The starting design was a nanobody (VHH) directed at the large ribosomal subunit protein uL22, and modelling gave it no reliable position on that target. All structures and outcomes reported here were computed, and no affinity was measured.

Target sequence: MEAKTAQAVAKYVRTSPRKVRQVIDLIRGKSVADAFAILKFTPVKSAADVAKVLKSAVANAEHNYEMNTADLYVQTCFVDQGPSMKRISPRAQGRADVIKKRMSHITVIVAEKPAKPAAAKKDPKAAAAKADANAGTKEG

Starting nanobody: QVQLQESGGGLVQAGGSLRLSCAVSGIDVSRLNNYWYRQAPGKQRELVAIILAGGLIAYADSAKGRFTISRDNTKNTVYLQMDNLKPEDTAVYYCNANRGYDNYWGQGTQVTVSS

Folding the sequences together gives this model.
Amino acid sequence: MEAKTAQAVAKYVRTSPRKVRQVIDLIRGKSVADAFAILKFTPVKSAADVAKVLKSAVANAEHNYEMNTADLYVQTCFVDQGPSMKRISPRAQGRADVIKKRMSHITVIVAEKPAKPAAAKKDPKAAAAKADANAGTKEG
Amino acid sequence: QVQLQESGGGLVQAGGSLRLSCAVSGIDVSRLNNYWYRQAPGKQRELVAIILAGGLIAYADSAKGRFTISRDNTKNTVYLQMDNLKPEDTAVYYCNANRGYDNYWGQGTQVTVSS
């Protein structure tokens, strides 16, 4: 019944949630291999932050559940706003600008791919996993 | 609702060119991150090129200098121009796009490069 998942969270990442979300959007639903390729291809700072979290989630899957990396995909990923870090930027004597630096909490959850083996599915969306997998057990 | 349809594949001799098209319906292509993947028989699918909603473009090392991804918002279509094709480029090429957790795939178009 339950699909095994593994996750990793990076808290207090010094990149704004909006910048991180742009990268997070690229990897949603991608296989882990595709996600790493996309992150490697994307030349922005936040891609490196997301890639570290993805790597940790994959390591957790391999270490904790002995999952095969080739079978993993990004099931869920999101970014939450963390606390703001205040910076004081002196402008003139007696006055200072307060600049808020947004931080992010990044979560990546990986899971084993839906059962789509050599069945040669033309459309690899996840909908087939719930119907095709006719598990022999009732512990759904 | 959202559909991706690839076209433009076929048989070509080494050194030749093909242009793949991915027609998008049901959503404005400008709002998607678009990808071209390929999968040769017996191999894992690999990413070839990306064009992000914001316009950033990137290529796999094997495609750099030979392939060009582009997007025509008025025709709602993504293209992959493939030049100087090699036999190792033989594969089924898939158009893929996502927005949020919605992940859309085309059916694939066969590209065969004879030596």

Residues are numbered sequentially along each chain, not by an antibody scheme. Each step altered the reference, meaning the best design up to that point, and was compared with it.

## Step 1: positions 59 and 98

Substituting Y to F at position 59 (CDR2) and N to Y at position 98 (CDR3) was predicted to be deleterious. Neither design docked convincingly, so no contacts could explain the difference. The starting design remained the reference.

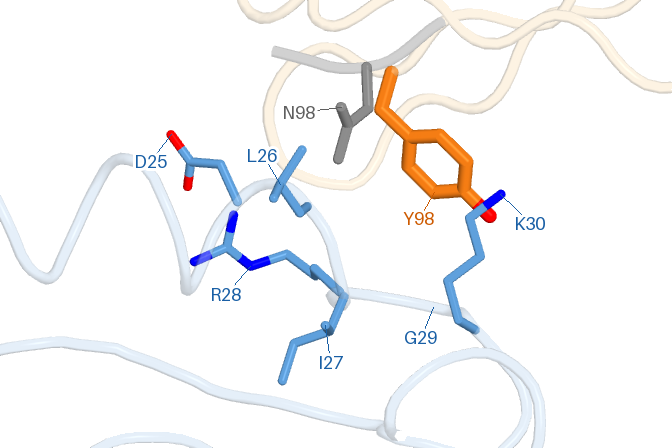
N to Y at position 98 with target residues D25 to K30; in close-ups, the old side chain is gray, the new one orange and the target's residues blue. These views use one predicted model apiece and draw its polar contacts as dashes; some don't hold up in repeat predictions, and the text doesn't count them.

## Step 2: position 54

G to Y at position 54 (CDR2) was predicted to boost binding. A defined pose emerged, with Y54 lying against Q22 on a target helix. The ring probably offered a packing surface that glycine could not. This variant became the reference.

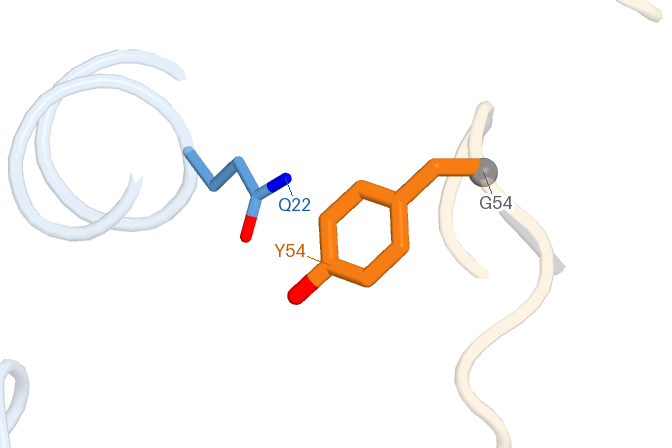
G to Y at position 54 near target Q22, with the old binder laid onto the new pose.

## Step 3: position 56

L to A at position 56 (CDR2) was predicted to diminish binding. L56 had rested on P43 in a target loop, and with alanine the pose became uncertain. The methyl group was probably too short to preserve that hydrophobic contact, and it was not kept.

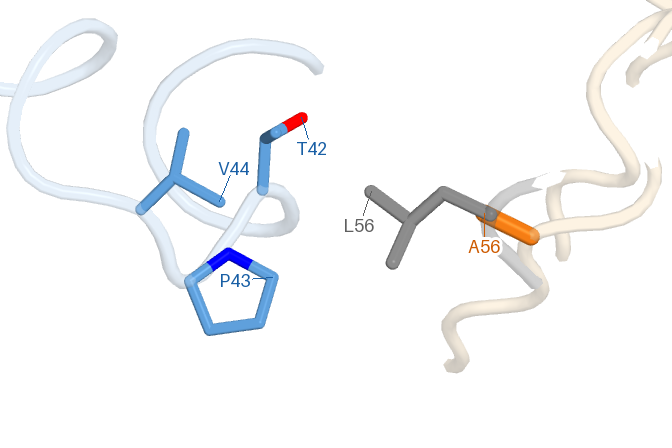
L to A at position 56 with target T42, P43 and V44.

## Step 4: position 103

Changing N to D at position 103 (CDR3) was predicted to be strongly deleterious. N103 had packed against and hydrogen-bonded to target K30, whereas the variant had no dependable pose. Aspartate might have been expected to suit a lysine, so this contact did not explain the loss. N103 was retained.

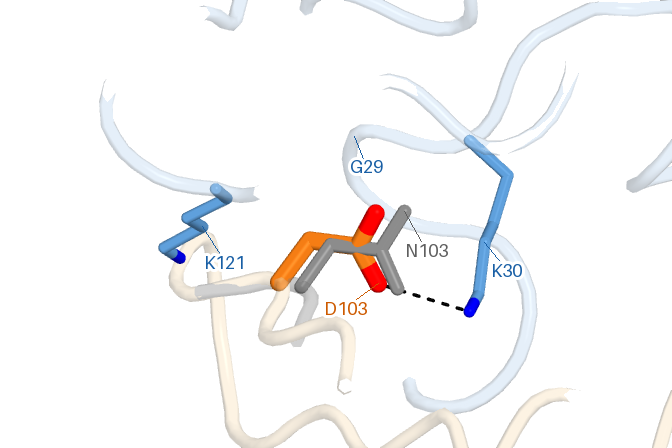
N to D at position 103 with target G29, K30 and K121.

## Step 5: positions 52 and 53

Two CDR2 substitutions, L to S at position 52 and A to R at position 53, were predicted to boost binding greatly. S52 only grazed target L26, where L52 had packed, while R53 formed a salt bridge with target D25, where alanine had made no lasting contact.

The binder shifted, so that its N33 hydrogen-bonded to the side chain and backbone of target D25, and its Y35 packed on target L26. Binder L47, L56 and N96 lost interactions with target F41, P43 and K30, respectively. Charge pairing and the extra room left by serine may both have helped, but neither was tested alone. The pair entered the reference.

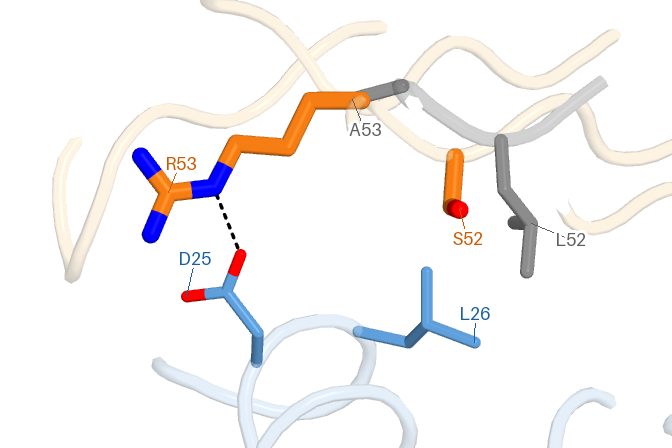
L to S at position 52 and A to R at position 53 with target D25 and L26.

## Step 6: positions 100 and 101

In CDR3, G to F at position 100 with Y to W at position 101 was predicted to be deleterious. Position 100 skimmed target R28 in both designs. Y101 had hydrogen-bonded to target R28 and the C77 backbone while packing on R28, Q75 and T76. W101 kept only the R28 packing and bonded to the Q75 backbone instead.

In the shifted pose, binder N96 regained its bond to target K30, but binder N103 lost one to the R28 backbone. Tyrosine may have fitted better between the target's loop and strand. Both substitutions were dropped.

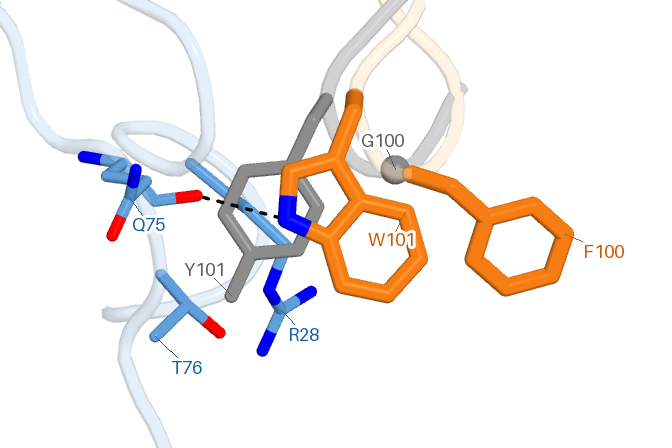
Y to W at position 101 and G to F at position 100 with target R28, Q75 and T76, the old binder laid onto the new pose.

## Step 7: positions 50 and 96

Binding was predicted to diminish with I to V at position 50 (CDR2) and N to M at position 96 (CDR3). V50 packed on target L26 where I50 had met I38, and M96 leaned on target K30, which N96 had hardly reached. The binder moved and gained contacts through Y35 and A58, but its N98 and N103 lost hydrogen bonds to target D25, R28 and K30. Those losses may have outweighed the gains, and the reference stood.

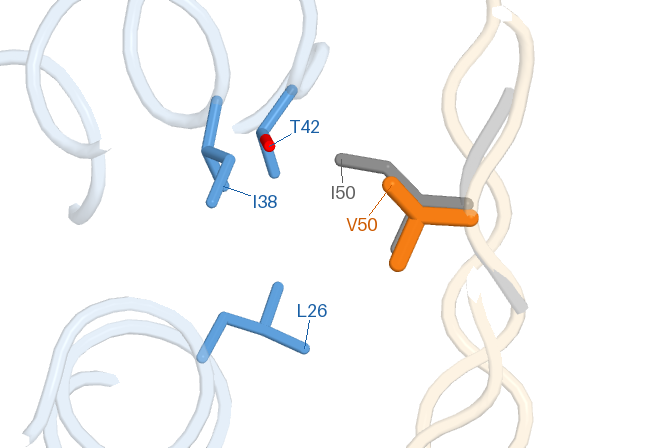
I to V at position 50 with target L26, I38 and T42.

## Step 8: position 54

Y to W at position 54 was predicted to be neutral. The larger ring kept the packing on target Q22 and extended it to D25, suggesting that either aromatic residue could cover this helix surface. Y54 stayed.

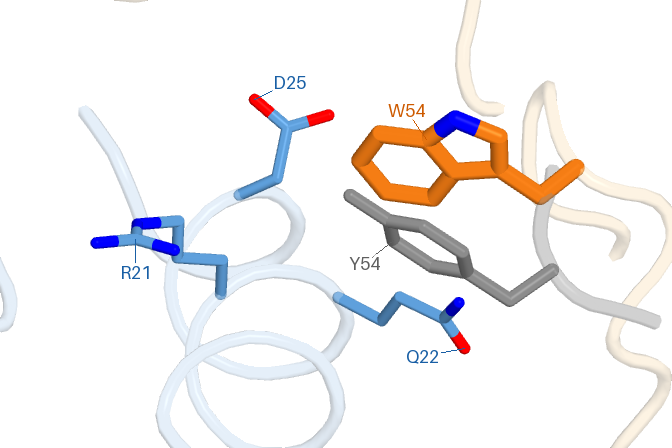
Y to W at position 54 with target R21, Q22 and D25.

## Step 9: position 59

Made alone, Y to F at position 59 was predicted to leave binding essentially unchanged. Although the pose moved, both rings merely brushed target F41, so the hydroxyl appeared to matter little. The reference kept Y59.

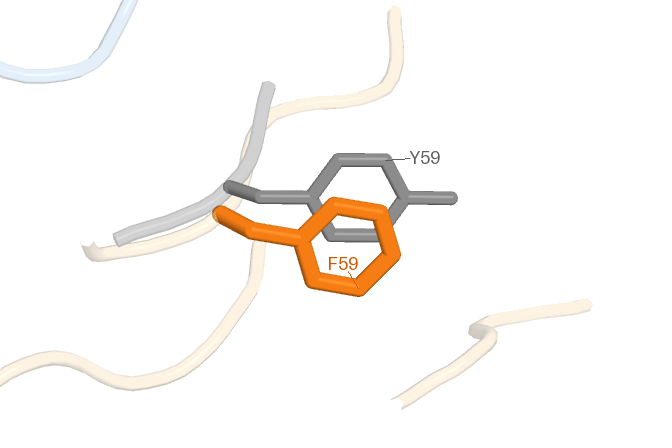
Y to F at position 59, with no target residue close enough to be drawn.

## Step 10: positions 58, 102 and 103

Together, A to G at position 58 (CDR2), D to N at position 102 and N to Q at position 103 (both CDR3) were predicted to be beneficial. Position 58 stayed marginal near target F41 and P43, and position 102 made no stable contact in either form. Q103 preserved the hydrogen bonds to target K30 and the R28 backbone and added packing on K30.

As the pose adjusted, binder N96 bonded to target K30 and binder L56 lost its packing on target T42. Glutamine's extra length may have helped, but its contribution was not isolated. All three substitutions were carried forward.

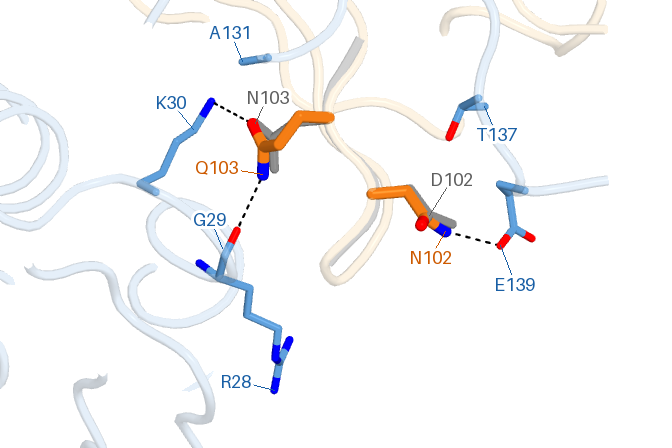
N to Q at position 103 and D to N at position 102 with target residues including R28, G29 and K30, the old binder laid onto the new pose.

## Step 11: positions 35 and 101

Y to G at position 35 (CDR1) with Y to E at position 101 was predicted to diminish binding. Y35 had packed on target L26, K30 and I38 and hydrogen-bonded to the L26 backbone; glycine did none of this. E101 retained packing on target R28 but lost tyrosine's hydrogen bonds and strand contacts. New contacts from binder S52 and N98 in the shifted pose apparently could not make up for the missing rings, and both tyrosines were kept.

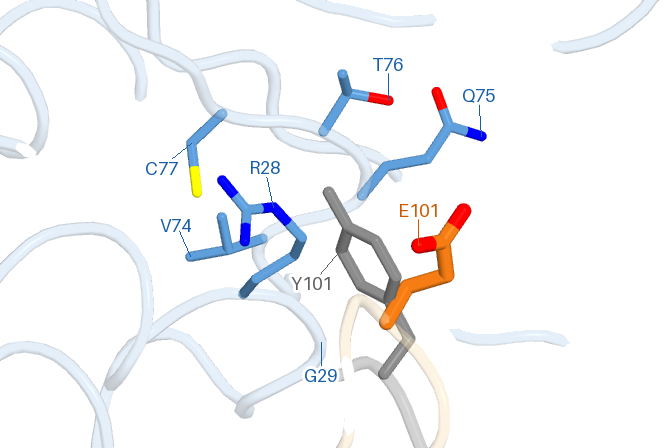
Y to E at position 101 with target R28, G29 and V74 to C77.

## Step 12: positions 57, 98 and 103

The combination of I to T at position 57 (CDR2), N to G at position 98 and Q to N at position 103 was predicted to be deleterious. Position 57 remained peripheral to target P43. G98 lost the hydrogen bond to the target D25 backbone, and N103 lost the bonds to target R28 and K30. The binder shifted and its L47 gained packing on target F41, but the polar losses probably counted for more. None was adopted.

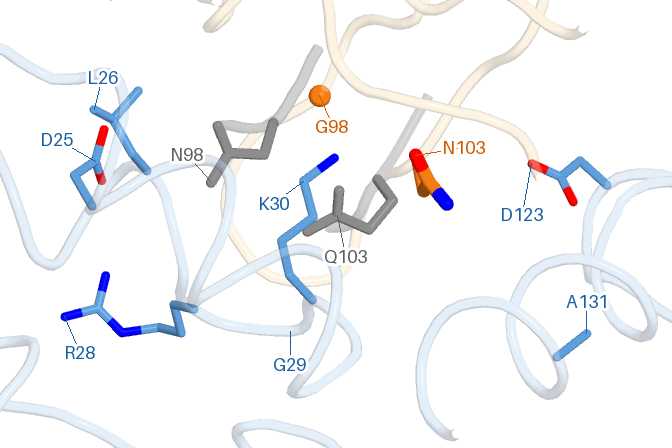
Q to N at position 103 and N to G at position 98 with target residues including D25, R28 and K30.

## Step 13: positions 96, 100 and 104

Three CDR3 substitutions, N to K at position 96, G to Q at position 100 and Y to E at position 104, were jointly predicted to be neutral. K96 traded a hydrogen bond to target K30 for packing on it and a salt bridge with target D34, at the cost of bringing like charges together. Q100 scarcely met the target, and position 104 stayed out of steady contact. Binder Y35, Y37 and L47 gained interactions as the pose moved, but attraction and repulsion may have cancelled. The reference was unchanged.

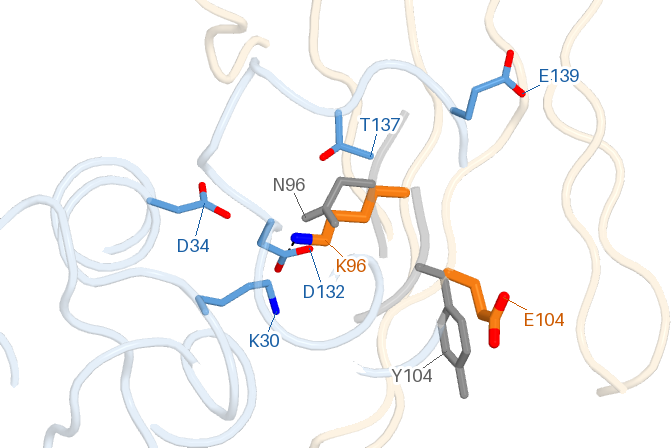
N to K at position 96 and Y to E at position 104 with target residues including K30 and D34.

## Step 14: positions 52 and 58

S to K at position 52 with G to W at position 58 was predicted to diminish binding sharply. The small original residues had lain just within reach of target L26 (position 52) and F41 and P43 (position 58). The variant had no credible pose, perhaps because one or both larger side chains crowded the interface. It was discarded.

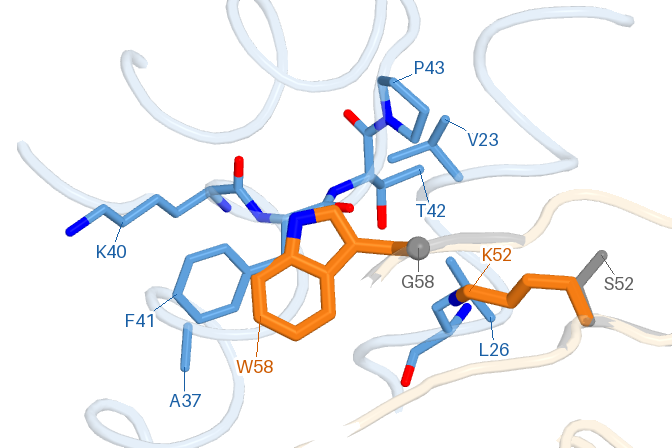
S to K at position 52 and G to W at position 58 with target residues including L26, F41 and P43, the variant laid onto the earlier design's pose.

## Step 15: positions 35 and 102

A strongly deleterious effect was predicted for Y to E at position 35 with N to K at position 102. E35 formed a salt bridge with target K30 but gave up the ring's contacts, while K102 made no steady contact. Binder I50 gained packing on target L26, yet binder N33 and N98 lost their bonds to the D25 backbone and Y101 came off target T76. A carboxylate may have been ill suited beside the target's hydrophobic L26 and I38. Neither substitution was retained.

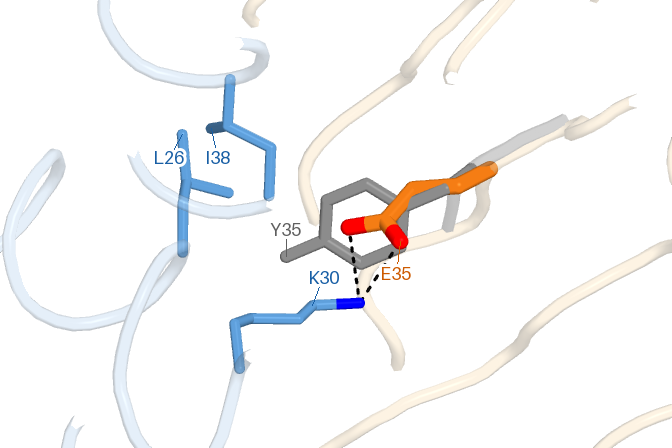
Y to E at position 35 with target L26, K30 and I38.

## Step 16: positions 35, 56 and 104

Y to S at position 35, L to Q at position 56 and Y to S at position 104 were together predicted to diminish binding. S35 only just reached target K30. Q56 hydrogen-bonded to target Q22 and packed on V44, both of which leucine had only skimmed, and position 104 stayed uninvolved. The pose changed: binder N98 packed on target K30, and binder Q103 exchanged its bonds to R28 and K30 for one to the G29 backbone. Loss of the ring at position 35 was again a plausible cause, and the reference held.

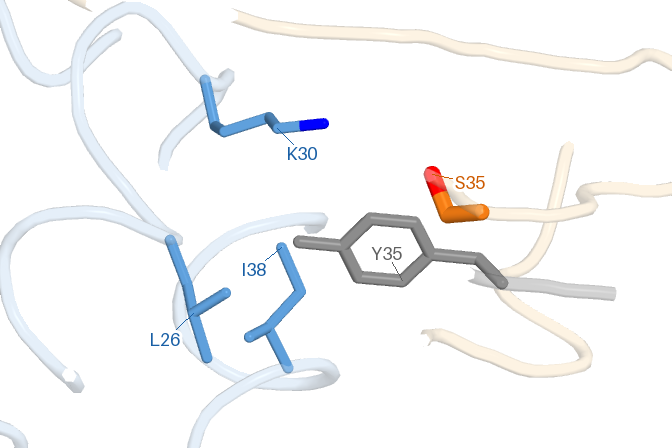
Y to S at position 35 with target L26, K30 and I38.

## Step 17: position 35

Y to F at position 35 was predicted to be neutral. F35 maintained the packing on target L26, K30 and I38. The hydrogen bond to the L26 backbone disappeared, and binder N98 formed one there instead. This suggested that the ring mattered more than its hydroxyl. Y35 remained.

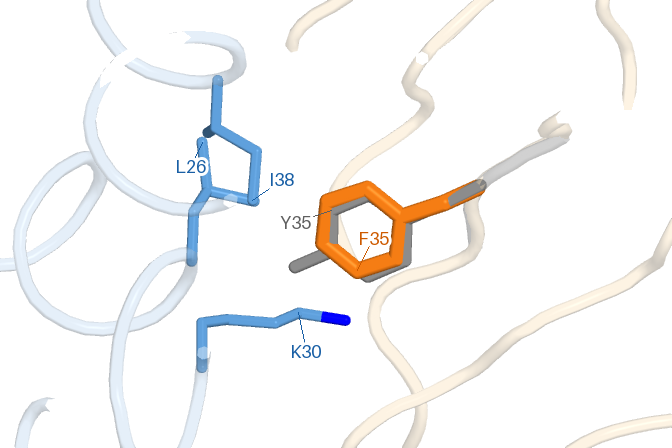
Y to F at position 35 with target L26, K30 and I38.

## The resulting design

The best design was the reference from step 10, carrying S52, R53, Y54, G58, N102 and Q103. It had a confidently modelled interface and was predicted to bind far better than the starting nanobody.

Final nanobody: QVQLQESGGGLVQAGGSLRLSCAVSGIDVSRLNNYWYRQAPGKQRELVAIISRYGLIGYADSAKGRFTISRDNTKNTVYLQMDNLKPEDTAVYYCNANRGYNQYWGQGTQVTVSS

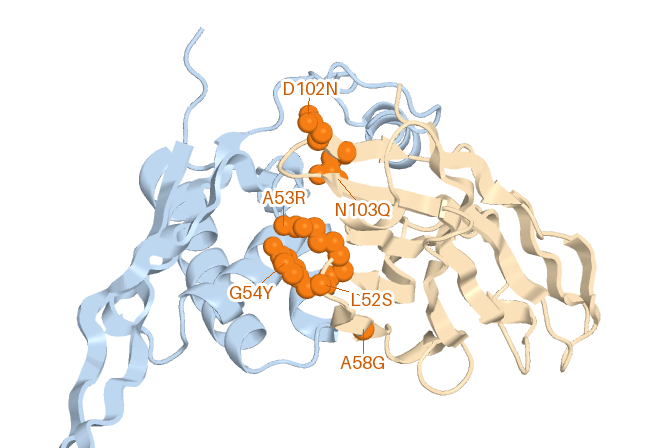
The whole final complex, with the target pale blue, the binder pale orange and side chains that differ from the start as orange spheres.

## What the target asks of a binder

The predictions favored hydrophobic cover for the target's helical patch of L26, A37, I38 and F41, supplied by binder Y35, L47, I50 and A60. Position 35 suited either Y or F, and every variant without a ring there fared worse, though each carried other substitutions. Y or W at position 54 covered target Q22 and D25, and Y101 spanned target R28 and the strand from Q75 to C77.

Around this core, the favored design paired arginines with the target's acids: binder R53 with D25, and framework R45 with D34, on which binder Y37 also packed. Neutral amides supplied hydrogen bonds, from binder N33 and N98 to target D25, from N96 to target K30, and from Q103 to target R28 and K30.

The predictions favored keeping positions 52 and 58 small and, at least in the early pose, avoiding alanine at position 56. They also argued against placing acids near the target's basic loop merely to match its charge: D103 alone, and variants containing E35 or E101, were all predicted to diminish binding.